Q: The target is YozA, from Chloroflexota: MMVKEEVNPNLSFEDAERMATTFKGLADPTRLKILAVLLQGDACVSELAERVQISQSAVSHQLRLLRHLRFVSARREGQQIIYHIDDEHIEDLFMQAYAHGKHMESVAEER

The starting nanobody, numbered sequentially along the chain like the target: EVQLVESGGGLVQAGGSLRLSCVASGITIRTSVLAWYRQPPGNERDWVATIGDGDIDYADSVKGRFTVSRDNAKNTLYLQMNSLEPEDTATYYCWDYFAKIWGQGTLVTVSS

Predicted structure:
């Protein structure tokens, strides 16, 4: 049985802005590819760069935003900085967007 | 038109201070995430600082010497640079992560 949180029918402008910022943070293919890797496990910059097939500087550039938005966090392990997704709500949003995208791909192929 | 325009660069002696401005038009900076980057002569752009809603992150090389702030009413981002060193010589750029635009840059030269 699912229990939904109540949404105020008069969504405040401040809440709408905060929500819009979250979606803007996700609205980039490179950032989504980085998050997809992190959903499979924690990683350092070099691992992310290899998996996403971009430079380490490009990964670091995107991680600056993701960390600032608190979608990801970093911890030091010895000489390495290890990144991980810091918010299960971001994981849920990613998975819903992914599932929706697969649904639409399936519909287009059946025509 | 969407623009970021940096200003305030110049020649300064080591130990000196400068304040850079980045004026935004066509976008509102209050709800965005902005950054300062710098490009030393002959090198790649290096991250300097990121500012969003409440939080500011700094590169280790500038922490304690540089301060980022913004004025939402003027739609302007600032970089206060103190205790400047010759290694701070670079073209400084502001960047808006959501609009995905760079400014044109302002040159800072720090002489020894």
């Amino acid at each position: 049985m699912m229990v939904k949180e109540e949404v105020n029918p008069n969504l405040s402008f401040e809440d709408a802005e905060r929500m819009a910022t979250t979606f803007k943070g996700l609205a980039d293919p490179t950032r989504l590819k980085i998050l997809a890797v992190l959903l499979q496990g924690d990683a350092c910059v070099s691992e992310l760069a290899e998996r996403v097939q971009i430079s380490q500087s490009a990964v670091s550039h995107q991680l600056r935003l993701l960390r600032h938005l608190r979608f990801v966090s970093a911890r030091r392990e010895g000489q390495q900085i290890i990144y991980h997704i810091d918010d299960e709500h971001i994981e849920d949003l990613f998975m819903q967007a992914y599932a929706h995208g697969k649904h639409m791909e399936s519909v287009a192929e059946e025509r | 038109e969407v623009q970021l325009v940096e200003s305030g660069g110049g020649l300064v002696q080591a130990g000196g201070s400068l304040r850079l401005s980045c004026v935004a038009s066509g976008i509102t900076i209050r709800t965005s995430v902005l950054a300062w980057y710098r490009q030393p002569p002959g090198n790649e752009r290096d991250w300097v600082a990121t500012i969003g809603d409440g939080d500011i992150d700094y590169a280790d090389s500038v922490k304690g010497r540089f301060t980022v702030s913004r004025d939402n009413a003027k739609n302007t981002l600032y970089l206060q640079m103190n205790s400047l060193e010759p290694e701070d010589t670079a073209t400084y750029y502001c960047w808006d992560y959501f609009a995905k635009i760079w400014g044109q840059g302002t040159l800072v030269t720090v002489s020894s």

A: Nothing here is measured; every structure and every effect on binding is a model's prediction.

Q: Would F98L, in the binder's CDR3, hurt its grip on the target?

A: No, predicted binding holds about steady, and F98 stays. The phenylalanine rests against target T21 and K24, while leucine reaches K24 and L65. Elsewhere, gains such as a salt bridge from binder D57 to target R67 accompany lost hydrogen bonds to the target's H61 and H68. Either hydrophobic side chain seems to serve.

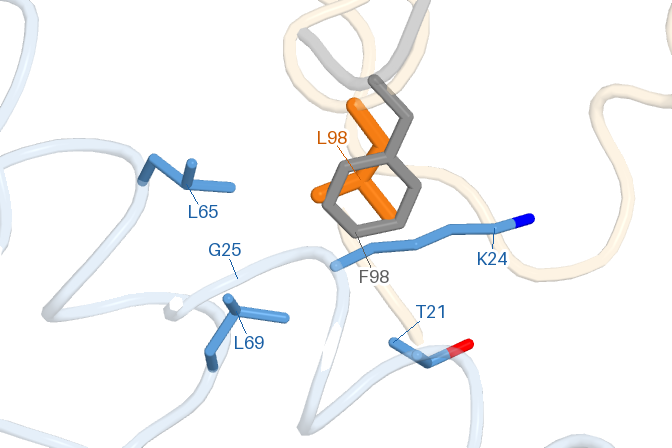
F98L near target T21, K24 and L65, with the old side chain gray, the new one orange and target residues blue. The close-ups each come from a single predicted structure, whose polar contacts are dashed; the description keeps to bonds found in a majority of the models.

Q: Would Y97V, also in CDR3, make a stronger or a weaker candidate?

A: Much weaker, the model suggests, so Y97 stays. The tyrosine lies against H61 and L65 on a target helix and hydrogen-bonds to the H61 backbone. With valine, no reliable complex emerges, perhaps because it is too short to replace the ring.

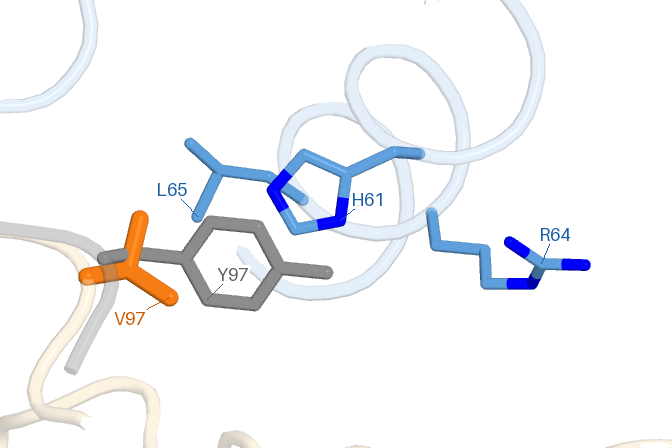
Y97V beside target H61, R64 and L65.

Q: Is predicted binding gained or reduced with V33L in CDR1?

A: Sharply reduced, by prediction, so V33 stays. Valine nestles against target L65 and H68, whereas the leucine variant cannot be placed with confidence. Both are hydrophobic, so the likely problem is room for the longer side chain.

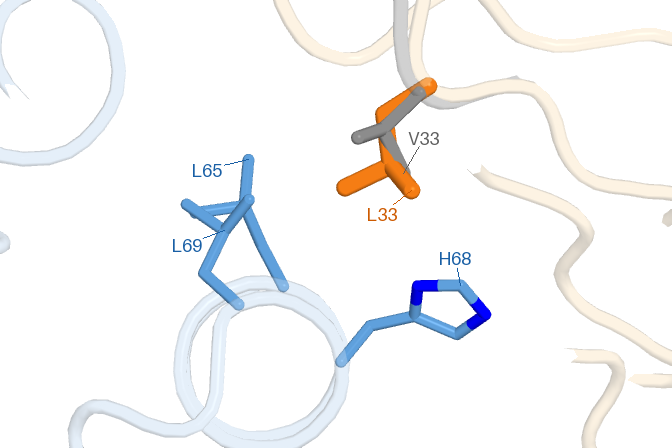
V33L beside target L65, H68 and L69.

Q: Would I51H in CDR2, together with F98E, be expected to raise or lower binding?

A: Lower it greatly, the model predicts, and neither is kept. Binder I51 only grazes target H68, while F98 covers target T21 and K24. The variant has no dependable binding mode. Putting a charge in place of the ring is a plausible cause, but this trial cannot separate the changes.

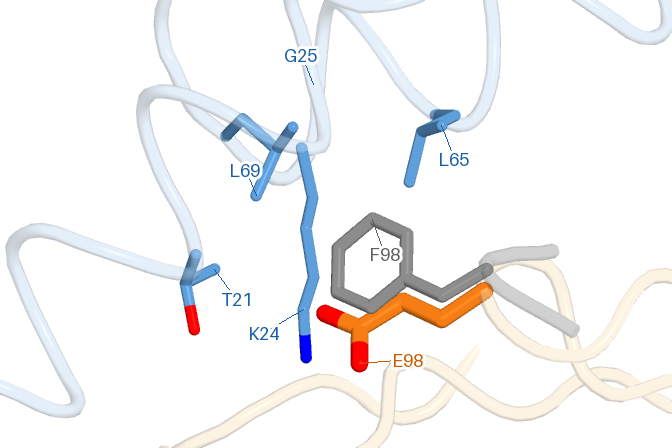
F98E near target T21, K24 and L65.

Q: Would D55T in CDR2, with Y97K, hurt the binder's grip?

A: Yes, predicted binding is far weaker, and both are dropped. Threonine lacks the charge for D55's salt bridge to R70 in a target loop, and lysine lacks the ring that lies on target H61 and L65. Either could explain why the model finds no convincing fit.

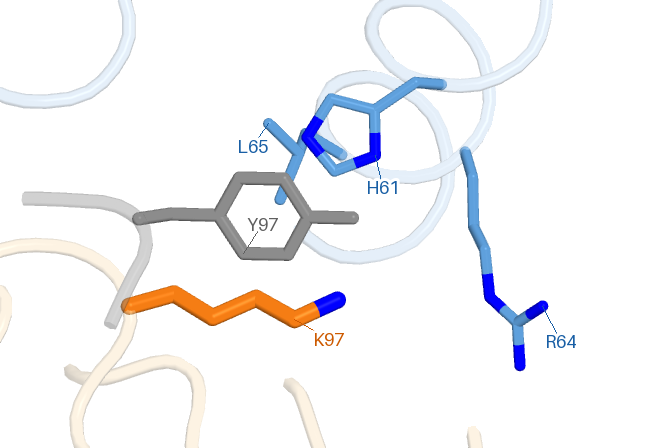
Y97K beside target H61, R64 and L65.

Q: Would F98E alone make a stronger or a weaker candidate?

A: Far weaker in the model, with no trustworthy pose, so F98 stays. This change suffices to cause a loss without I51H. Although target K24 is positive, the site seems to favor hydrophobic contact, which phenylalanine and leucine supply and glutamate does poorly.

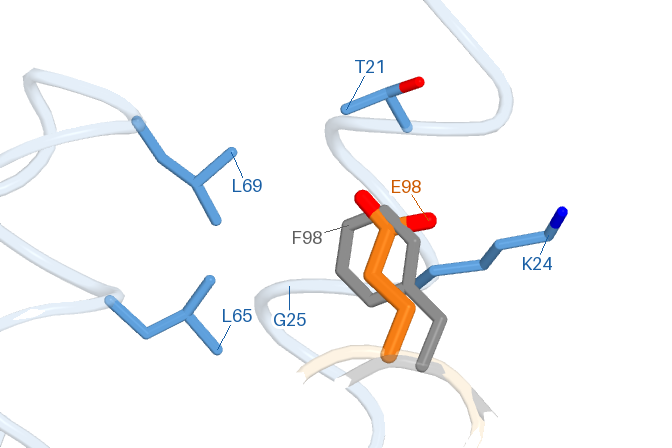
F98E with target T21, K24 and L65.

Q: Is modelled binding gained or reduced with D57N in CDR2?

A: Reduced, the model predicts, so D57 stays. Asparagine still hydrogen-bonds to target H68, but binder Y97 loses its bond to the target's H61 backbone. The negative charge may help near the target's arginines, though the contacts leave the cause unclear.

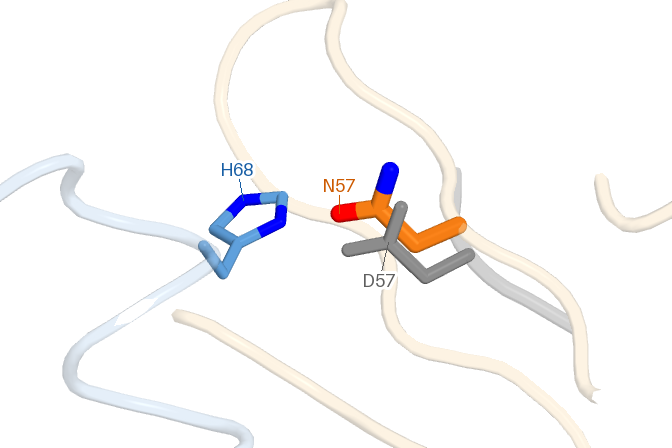
D57N beside target H68.

Q: Against the best design so far, would T50Y with D55L, both in CDR2, be expected to raise or lower binding?

A: Lower it a great deal, by prediction, and neither is kept. T50 sits against target H68, where tyrosine may be too bulky, and leucine cannot replace D55's salt bridge to target R70. The complex becomes uncertain, and the blame cannot be divided.

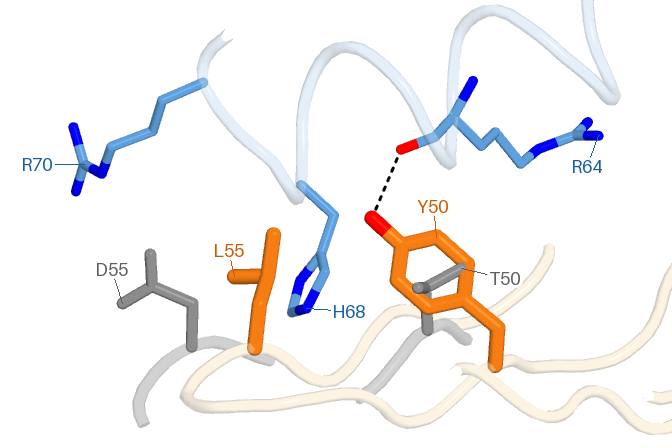
T50Y and D55L near target R64, H68 and R70.

Q: Would I51Y hurt the binder's grip?

A: No, it is predicted to improve it, and this becomes the best design so far. Tyrosine, like isoleucine, only brushes target H68. However, binder D53 now settles against target T21 and L69, while binder V33 leaves target H68 and binder Y97 loses its hydrogen bond to target H61. The benefit may be indirect, through the positioning of CDR2.

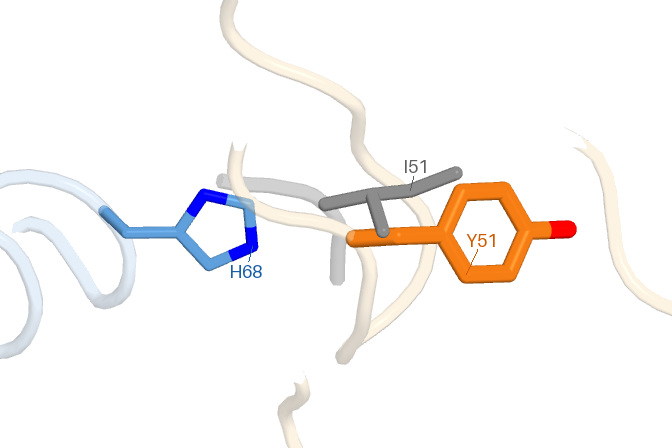
I51Y near target H68.

Q: Would Y51H with D53E, both in CDR2, make that design a stronger or a weaker candidate?

A: Weaker, the prediction says, so Y51 and D53 stay. Histidine remains at the fringe of target H68, and binder V33 regains contact there. The longer glutamate, though, hardly reaches target T21 and loses L69. Either change could have disturbed that fit.

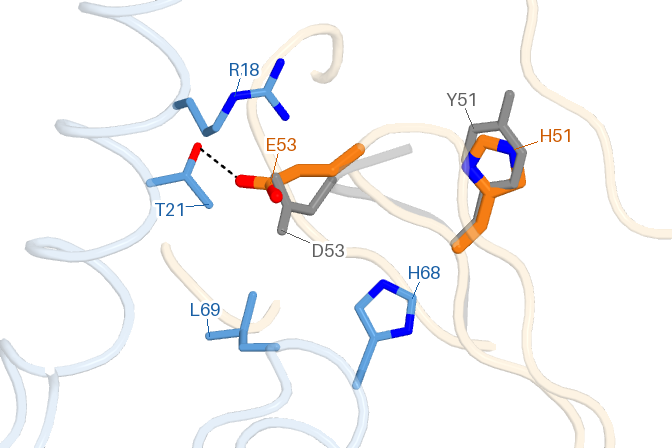
D53E and Y51H near target T21, H68 and L69.

Q: Is computed binding gained or reduced with D55S and Y97R?

A: Greatly reduced in the prediction, and both are discarded. Serine gives up the salt bridge to target R70. Arginine replaces the ring on target H61 and L65 with a positive charge, close to the target's own R64. No reliable pose remains, and either change may be responsible.

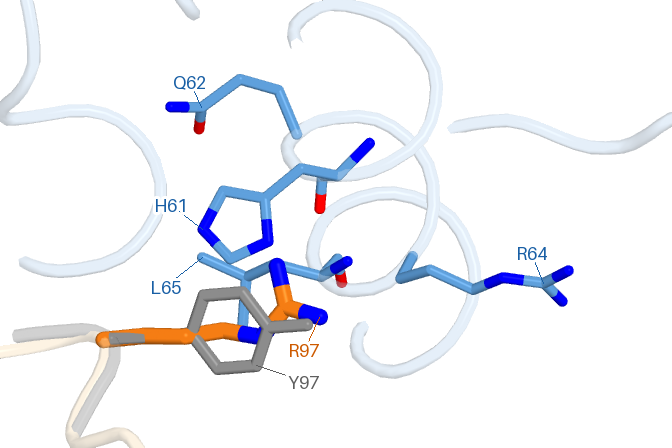
Y97R, laid onto the earlier design's pose, near target H61, R64 and L65.

Q: Would D57Y with Y97K be expected to raise or lower binding?

A: They are predicted to lower it steeply, so neither is kept. A bulky ring replaces the aspartate that hydrogen-bonds to target H68, and lysine again displaces the ring on target H61 and L65. The model cannot settle on a complex. A positive residue at binder position 97 is a recurring suspect, but has always come with another change.

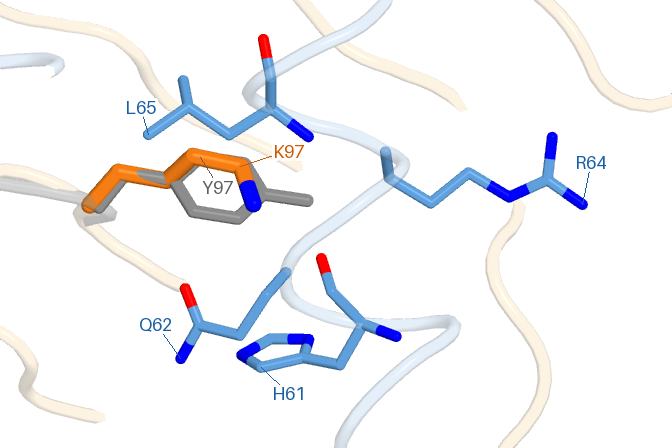
Y97K, laid onto the earlier design's pose, near target H61, R64 and L65.

Q: Would G52Y in CDR2 hurt the binder's grip?

A: Yes, severely, according to the model, so G52 stays. Glycine's backbone hydrogen-bonds to target H68. Tyrosine instead presses on target T21, H68 and L69, while binder D53 loses T21 and L69 and binder D57 loses its bond to H68. The ring seems to crowd out its neighbors, costing more than it adds.

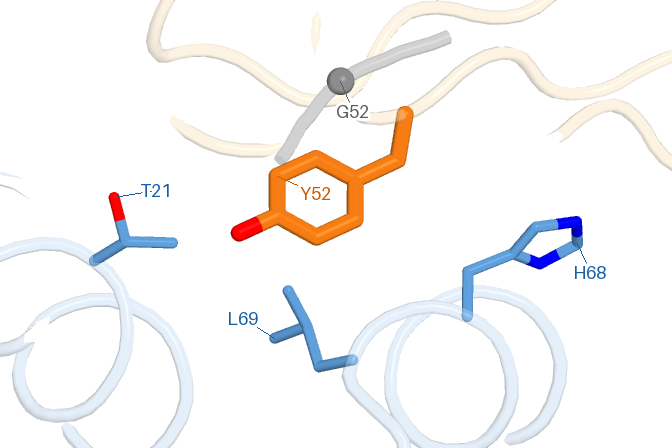
G52Y among target T21, H68 and L69.

Q: Would I56V in CDR2, with Y97F, make a stronger or a weaker candidate?

A: Stronger, by prediction, and both join Y51 in the best design so far. Valine, like isoleucine, scarcely meets target H68. Phenylalanine keeps the contact with target H61 and L65, and binder F98 now reaches L65 too. Tyrosine's hydroxyl appears dispensable, though neither change can be credited alone.

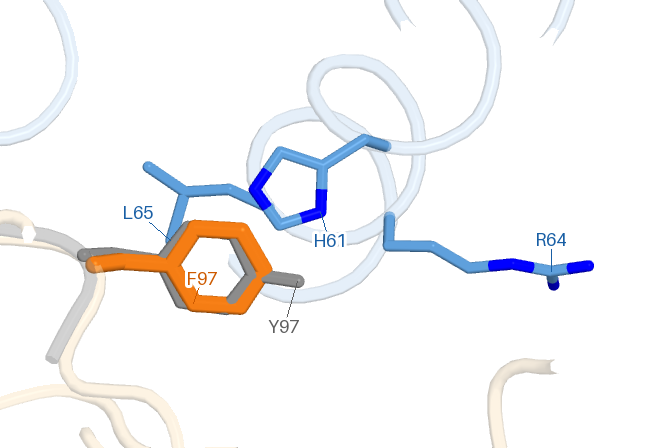
Y97F beside target H61, R64 and L65.

Q: Is modelled binding gained or reduced with R30G in CDR1 and Y51I?

A: Predicted binding is much reduced, so R30 and Y51 stay. Glycine loses the salt bridge to target E17 and makes no lasting contact. Isoleucine still only skims target H68, but binder D53 lets go of target T21 and L69, reversing what came with I51Y. Both changes may contribute.

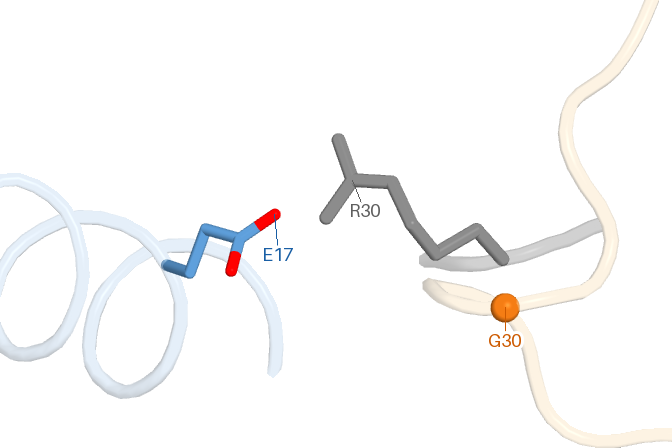
R30G near target E17.

Q: Would T50R with Y51F be expected to raise or lower binding?

A: Lower it markedly, the prediction says, and neither is kept. The small threonine against target H68 becomes a long, positive arginine near target R64, while Y51, at the edge of H68, loses only its hydroxyl. No credible pose results. Crowding or repulsion from the arginine seems the likelier cause, but it is not isolated.

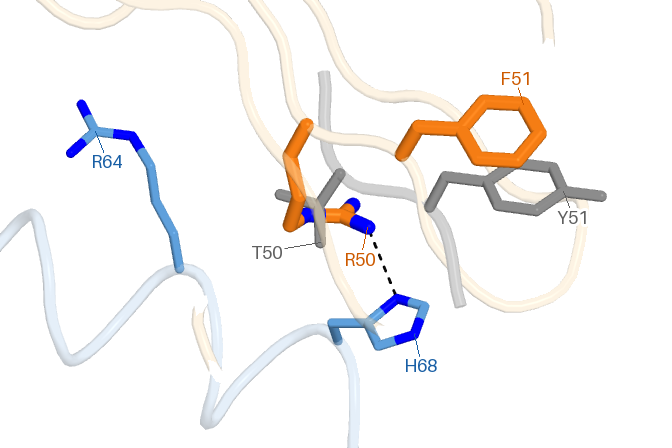
T50R and Y51F near target R64 and H68.

Q: Which design is best overall?

A: The one carrying I51Y, I56V and Y97F. Its modelled interface is confident, and it is predicted to bind far better than the start: EVQLVESGGGLVQAGGSLRLSCVASGITIRTSVLAWYRQPPGNERDWVATYGDGDVDYADSVKGRFTVSRDNAKNTLYLQMNSLEPEDTATYYCWDFFAKIWGQGTLVTVSS

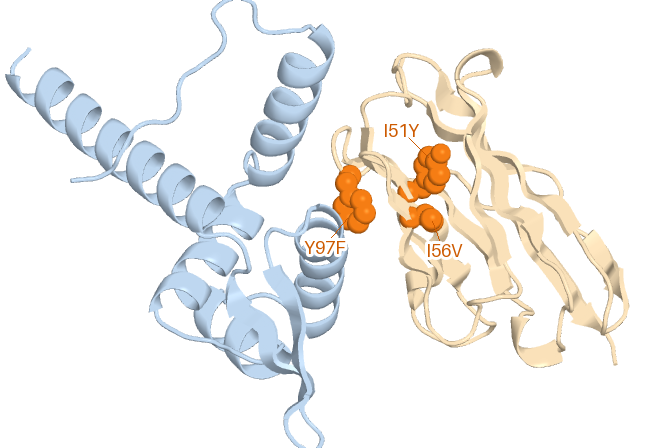
The final complex, with the target pale blue, the binder pale orange and side chains that differ from the start as orange spheres.

Q: What does this target want from a binder?

A: The predictions favor covering the target helix that carries H61, R64, L65 and H68. On the binder, that means an aromatic ring at 97, a hydrophobic side chain at 98, and compact residues at 33 and probably 50. Binder Y37, W95 and W102 surround target H61, and W47 meets target R64, though none of these was varied.

In CDR2, they favor glycine at 52 and aspartate at 57, both hydrogen-bonding to target H68, and tyrosine at 51, which seems to help D53 reach target T21 and L69. The best design also pairs binder R30, D55 and K100 with target E17, R70 and D28, respectively, though no trial isolates these salt bridges.

The predictions argue against extra bulk at binder positions 33 and 52, valine at 97, glutamate at 98 and asparagine at 57. Large residues at 50, positive ones at 97 and loss of charge at 30 or 55 also look risky, but appeared only alongside other changes.